Shaping a minibinder against the sulfurtransferase TusA

The target is TusA from Aureimonas, a sulfurtransferase, and the sequence used here may be one domain of the protein. The site is a stretch of helix and the loop leading into it, where hydrophobic side chains lie beside polar and charged ones.

Target sequence: MADHVEREDRDDRDAATAARLELRGLKCPLPALRTARALREAADESVIEVLADDPLSPLDIAHLCRTEGHALLAQEDAPGGGWRFLIRRGAGRA

Starting binder, 64 residues: SPYLDYILSFKEFLRSNPELRERLEDLAEAFEEAYRKFRRGEISREELRRRFDEIRREFARRLQ

Here is the predicted structure of the unmutated complex.
């Protein structure tokens, strides 16, 4: 099952996201503001990927997810620096 | 209050990252002190924002 193995290694990280935001190089408050805007425009339950390297990003993104009702699915080190965040947009943005 | 919500998020961040707690818990105290002064009318909302930004910059410096 060669495509099953390739799917586990690659497809879960890339194919699952509805959007990818490249925000490395941006300083507070821009990574959080851009992420918030993207989540507000995203469909309910969709997943976005955010790349950011501002040292405040882990705190600010976690805070955003808490206060606006999104799920922070993952935070991992990014190749070349910073972090990759996977965020599922919450339902019920009324 | 958005400032109180941010303090709660910071404390949750420390709880979720216990290896950082000893390095950063005095910053939680600094956030709380600024918020208490604002609540008591001792500083304006603009000054509270400025102090939160300063504390956030110190947080960033410690993690580099």
């Amino acid at each position: 099952m060669a495509d099953h193995v390739e799917r586990e290694d690659r497809d879960d990280r890339d194919a699952a996201t509805a959007a990818r935001l490249e925000l490395r190089g941006l300083k507070c408050p821009l990574p959080a503001l851009r992420t918030a805007r993207a989540l507000r425009e995203a469909a309910d339950e969709s997943v976005i990927e955010v790349l950011a390297d501002d040292p405040l990003s882990p705190l600010d993104i976690a805070h955003l997810c808490r206060t606006e009702g999104h799920a922070l699915l993952a935070q991992e080190d990014a190749p070349g620096g910073g972090w990759r965040f996977l965020i599922r947009r919450g339902a019920g943005r009324a | 209050s958005p400032y109180l919500d941010y303090i709660l998020s910071f404390k949750e961040f420390l709880r979720s990252n216990p290896e950082l707690r000893e390095r950063l818990e005095d910053l939680a105290e600094a956030f709380e002190e600024a918020y208490r002064k604002f609540r008591r009318g001792e500083i304006s909302r603009e000054e509270l924002r400025r102090r939160f930004d300063e504390i956030r910059r110190e947080f960033a410096r410690r993690l580099q």

Every structure and binding outcome here is a computer prediction, and none has been measured.

The binder meets the site with two helices. On helix 1, Tyr6, Phe10 and Phe13 gather around target Leu59, while Ser9 meets target His63. From helix 3 and the tail beyond it, Arg56, Phe59, Ala60 and Gln64 cover target Pro55, Leu56, Leu59 and Asp60. Each mutant is made from the best design so far, called the template, and compared with it. The starting binder is the first template.

Suppose someone claims that changing binder Phe13 to Ile improves binding. Do you agree? The prediction disagrees: it binds worse. The phenylalanine ring rests on target Pro58 and Leu59, and the mutant has no reliable bound position. A shorter, branched side chain may cover that patch less well.

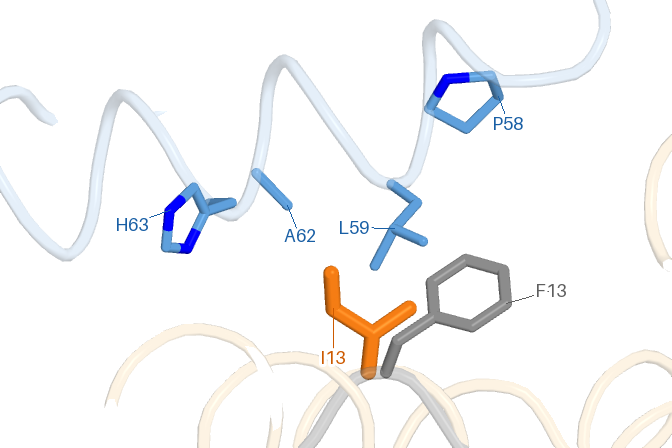
Phe13 to Ile near target Pro58 and Leu59, with the old side chain gray, the new one orange and target residues blue. Dashes in these pictures mark polar contacts in a single prediction; the text counts only contacts that most of the models share.

Following binder Glu12 to Lys and Arg56 to Gln, how does the mutant compare with the template? It is predicted to bind worse. Glu12, on helix 1, has no steady target contact, but Arg56 lies against target Leu56 and forms a salt bridge with Asp60. Neutral glutamine cannot keep that charge pairing, a plausible cost, though either replacement could be responsible.

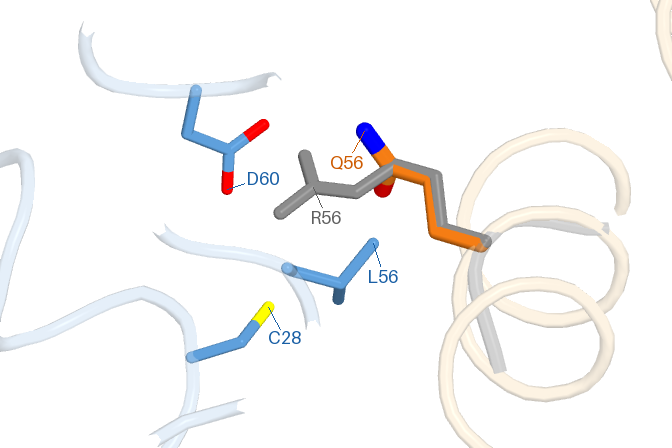
Arg56 to Gln, overlaid on the template pose, with target Leu56 and Asp60.

Evaluate binder Arg56 to His with Leu63 to Gly: better, worse or equivalent? Worse, by prediction. Histidine is shorter than arginine and mostly uncharged, so it probably loses the bridge to target Asp60. Leu63 only grazes target Pro55, but glycine could also loosen the end of helix 3.

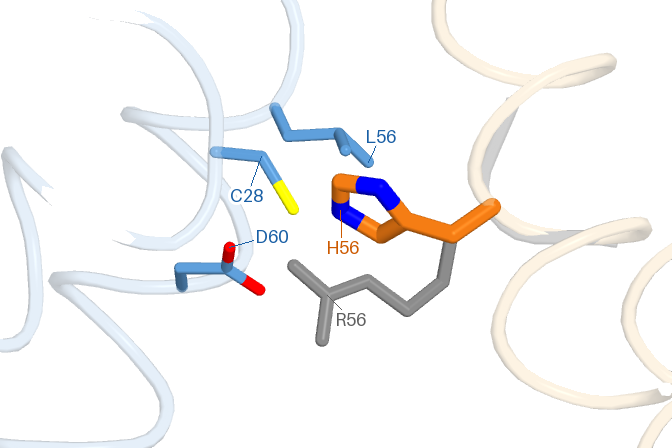
Arg56 to His, overlaid on the template pose, with target Leu56 and Asp60.

Would you agree that binder Phe13 to Leu with Arg56 to Met binds better? The prediction has it about equal, with the binder in a different pose. Leu13 gives up the ring's contacts with target Pro58 and Leu59 and just brushes Cys28. Met56 has no salt bridge but lies against target Leu59, Asp60 and His63. This new packing may offset the losses. The template stays.

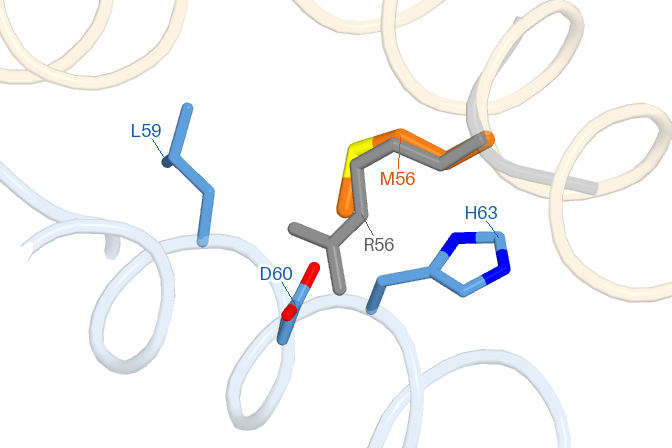
Arg56 to Met, with the old binder overlaid on the new pose, beside target Leu59, Asp60 and His63.

After binder Ser9 to Ala and Asp53 to Glu, how does binding compare? It is computed to be weaker. Ser9 hydrogen-bonds to target His63 and nestles against it, whereas Asp53 on helix 3 has no lasting contact. Losing the serine hydroxyl is the likelier cause, though the pair does not isolate it.

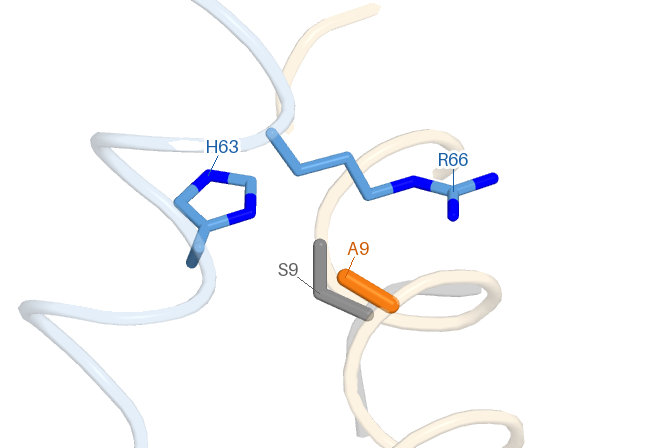
Ser9 to Ala, overlaid on the template pose, with target His63 and Arg66.

Is binder Ala60 to Tyr better, worse or equivalent? It is a worse binder in the model. Alanine's methyl group sits against target Pro55, and with tyrosine no convincing complex emerges. There may be too little room for a ring.

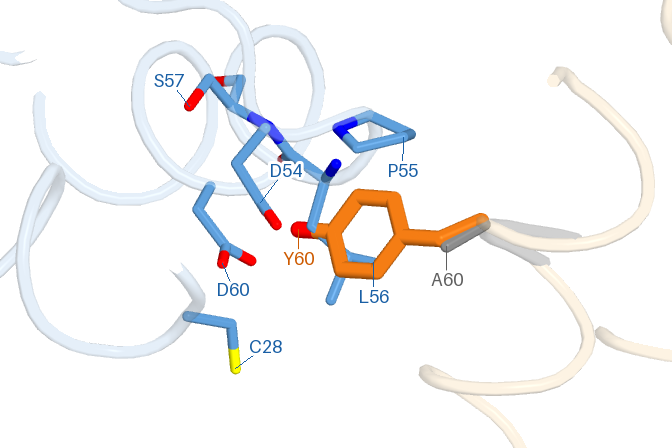
Ala60 to Tyr, overlaid on the template pose, with target Asp54, Pro55 and Leu56.

Take the claim that binder Tyr6 to Gln improves on the template. Does it hold? No, predicted binding falls. Tyrosine both packs against target Leu59 and His63 and hydrogen-bonds to Asp60. Glutamine can form hydrogen bonds, but probably lacks the reach and flat surface to do both jobs.

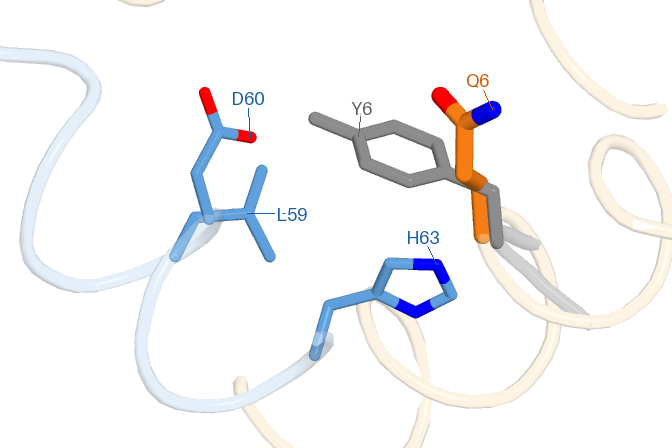
Tyr6 to Gln, overlaid on the template pose, with target Leu59, Asp60 and His63.

With binder Ser9 to Ala and Phe13 to Leu, how does the mutant fare? It is expected to bind worse. Helix 1 loses both the hydroxyl beside target His63 and the ring over Pro58 and Leu59, and either loss could matter.

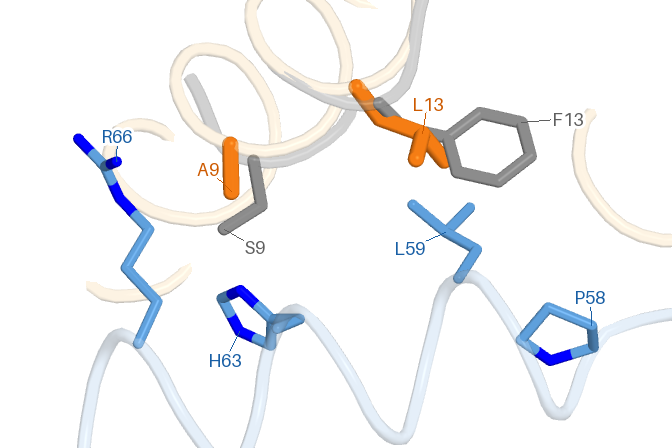
Ser9 to Ala and Phe13 to Leu, overlaid on the template pose, with target Pro58, Leu59 and His63.

How would you rate binder Ser9 to Asn: better, worse or the same? The model rates it worse and cannot place it with confidence. Asparagine is still polar, so the contact with target His63 seems to depend on serine's size or geometry too.

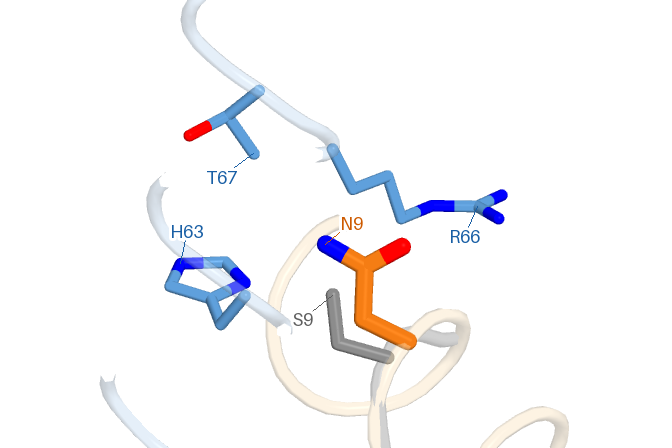
Ser9 to Asn, overlaid on the template pose, with target His63, Arg66 and Thr67.

Binder Phe10 to Tyr with Ala60 to Glu makes a better binder: agree or disagree? Disagree, as it is predicted to bind worse. Phe10 touches target Leu59, and Ala60 touches Pro55. Both replacements bring polar groups to nonpolar contacts, where shedding water may be costly.

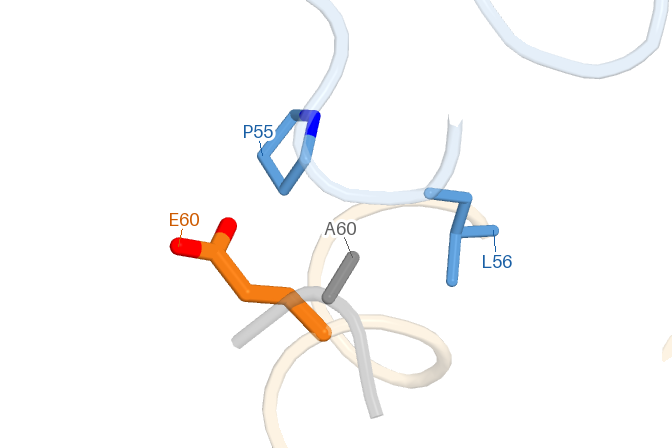
Ala60 to Glu beside target Pro55 and Leu56.

Following binder Phe13 to Leu and Ser16 to Asn, where does binding stand? Below the template's, by computation. Ser16 on helix 1 makes no steady contact, so suspicion falls on reduced coverage of target Pro58 and Leu59, although leucine is not tested alone.

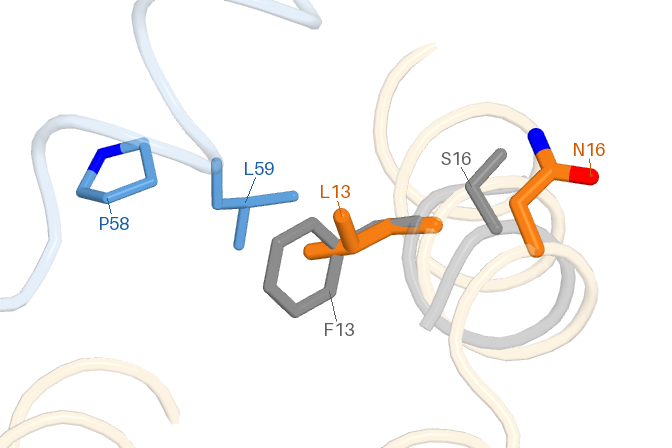
Phe13 to Leu and Ser16 to Asn, overlaid on the template pose, with target Pro58 and Leu59.

Judge binder Gln64 to Leu: stronger, weaker or equivalent? Weaker, in the prediction. The terminal glutamine leans on target Pro55. Leucine might seem a natural partner for proline, yet the mutant has no dependable pose, and the contacts do not explain why.

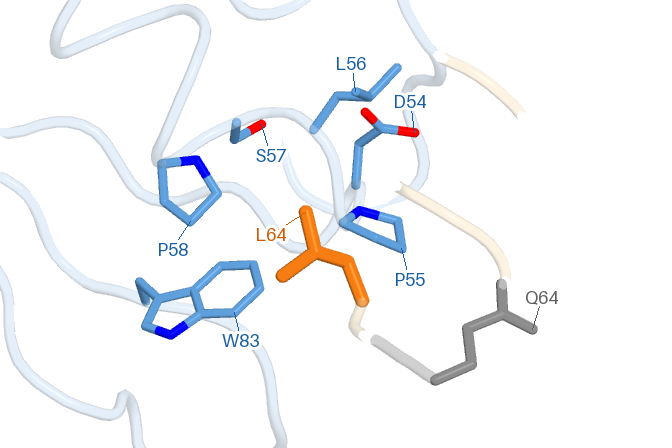
Gln64 to Leu, overlaid on the template pose, with target Asp54, Pro55 and Trp83.

Would you accept that binder Gln64 to Phe improves binding? The model says it binds worse, with no clear placement for the ring against target Pro55. Since leucine also loses ground, this chain end may prefer a polar side chain.

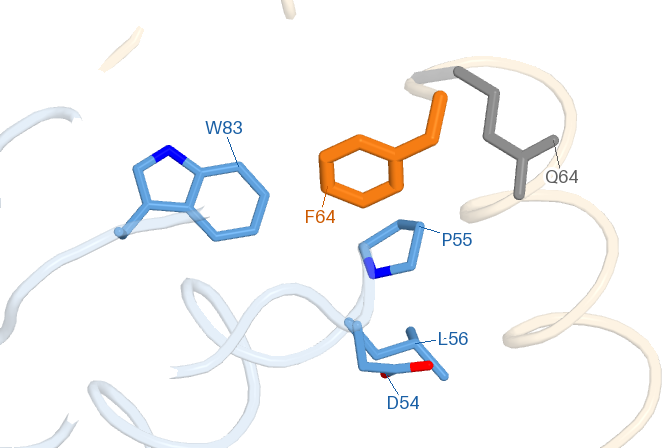
Gln64 to Phe, overlaid on the template pose, with target Asp54, Pro55 and Trp83.

After binder Phe13 to Ser and Leu63 to Ile, how does the mutant compare? Its predicted binding is worse. Small, polar serine probably leaves target Pro58 and Leu59 uncovered. Isoleucine, less suited to helices than leucine, may add a cost near target Pro55.

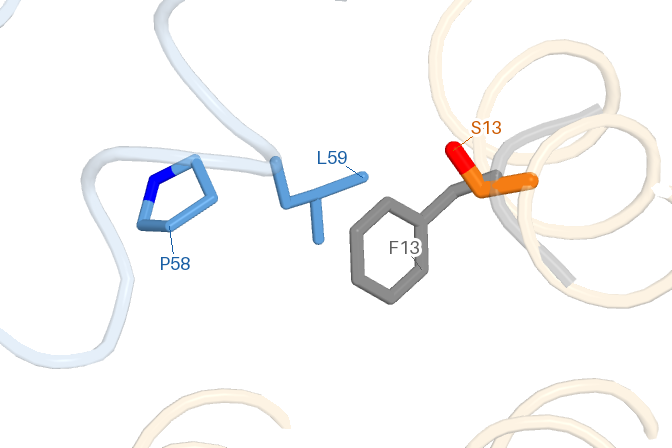
Phe13 to Ser, overlaid on the template pose, with target Pro58 and Leu59.

Evaluate binder Phe59 to Leu: better, worse or equivalent? Far better, by prediction. The phenylalanine touches target Leu56 and Leu59, while the new leucine keeps only Leu56. Nearby, binder Leu63 settles onto target Pro55 as binder Ala60 leaves it. The smaller side chain may let helix 3 seat more comfortably, which suggests that fit can matter more than bulk. This mutant becomes the template.

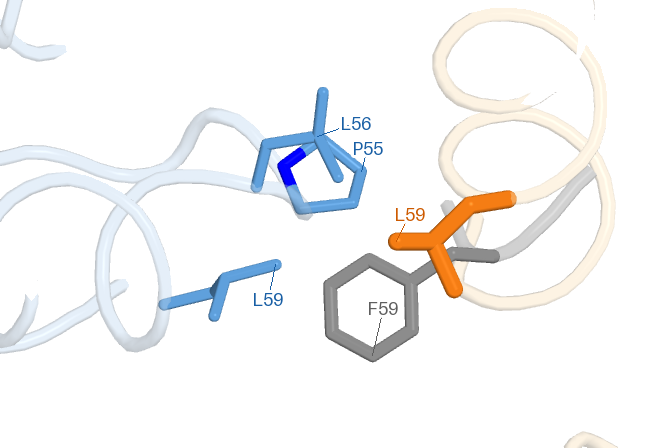
Binder Phe59 to Leu beside target Pro55, Leu56 and Leu59.

Suppose binder Pro2 to Met with Leu8 to Ile is said to beat this template. Do you agree? The prediction does: it binds better. Position 2 has no steady target contact before or after. Leu8 only skims target Arg66, whereas Ile8 packs against it, and binder Asp5 gains a salt bridge to the same arginine. Arginine offers both a hydrocarbon stem and a charged tip, so engaging it in both ways may explain the gain, though Met2 could contribute through helix 1 itself. Both replacements are carried forward.

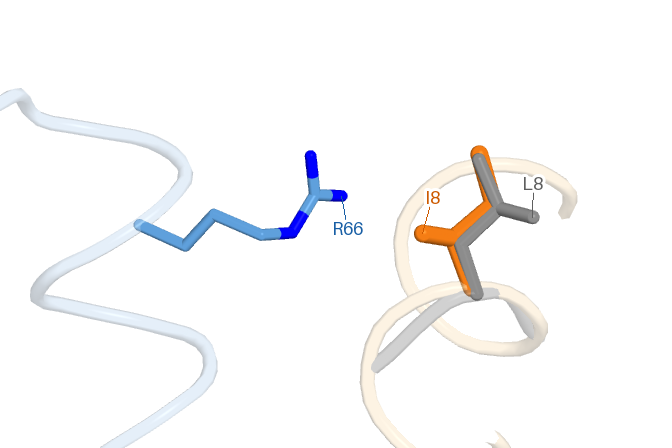
Leu8 to Ile beside target Arg66.

Following binder Ser9 to Gln and Arg56 to His, how does binding compare? It is predicted to be far worse, with no trustworthy pose. In this template Ser9 hydrogen-bonds to both target His63 and Arg66, and Arg56 still pairs with target Asp60. Glutamine may be too long for the first role and histidine too short for the second, but their effects cannot be separated. Neither is kept.

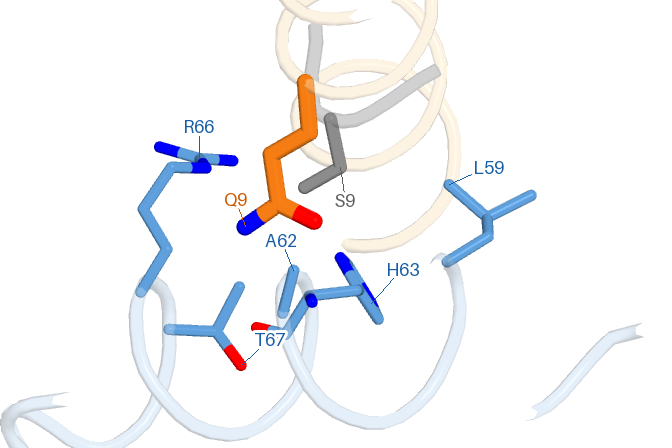
Ser9 to Gln, overlaid on the template pose, with target His63 and Arg66.

The best design overall carries Pro2 to Met, Leu8 to Ile and Phe59 to Leu. It is predicted to bind far better than the start, with a confidently modelled interface.

Final binder: SMYLDYIISFKEFLRSNPELRERLEDLAEAFEEAYRKFRRGEISREELRRRFDEIRRELARRLQ

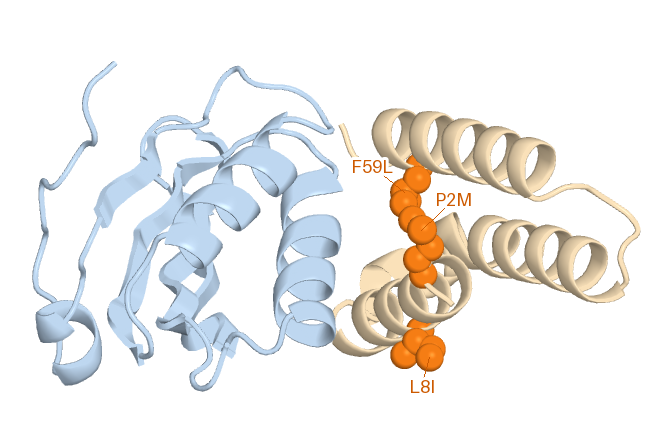
The final complex, with the target pale blue, the binder pale orange and side chains that differ from the start as orange spheres.

On helix 1, the predictions favor aromatic residues at binder positions 6, 10 and 13 around target Leu59, with Tyr6 also hydrogen-bonding to target Asp60. They favor a small hydroxyl side chain at position 9 for target His63 and Arg66, with acidic Asp5 and hydrophobic Ile8 meeting that arginine.

On helix 3, they favor Arg56 paired with target Asp60, leucine at 59 and alanine at 60 against target Leu56, and Leu63 on target Pro55. Methionine at 56 breaks even alongside Leu13, but in another pose. The predictions argue against giving up the helix 1 rings, enlarging Ser9, putting bulk at binder position 60, or ending the binder with a large hydrophobic residue.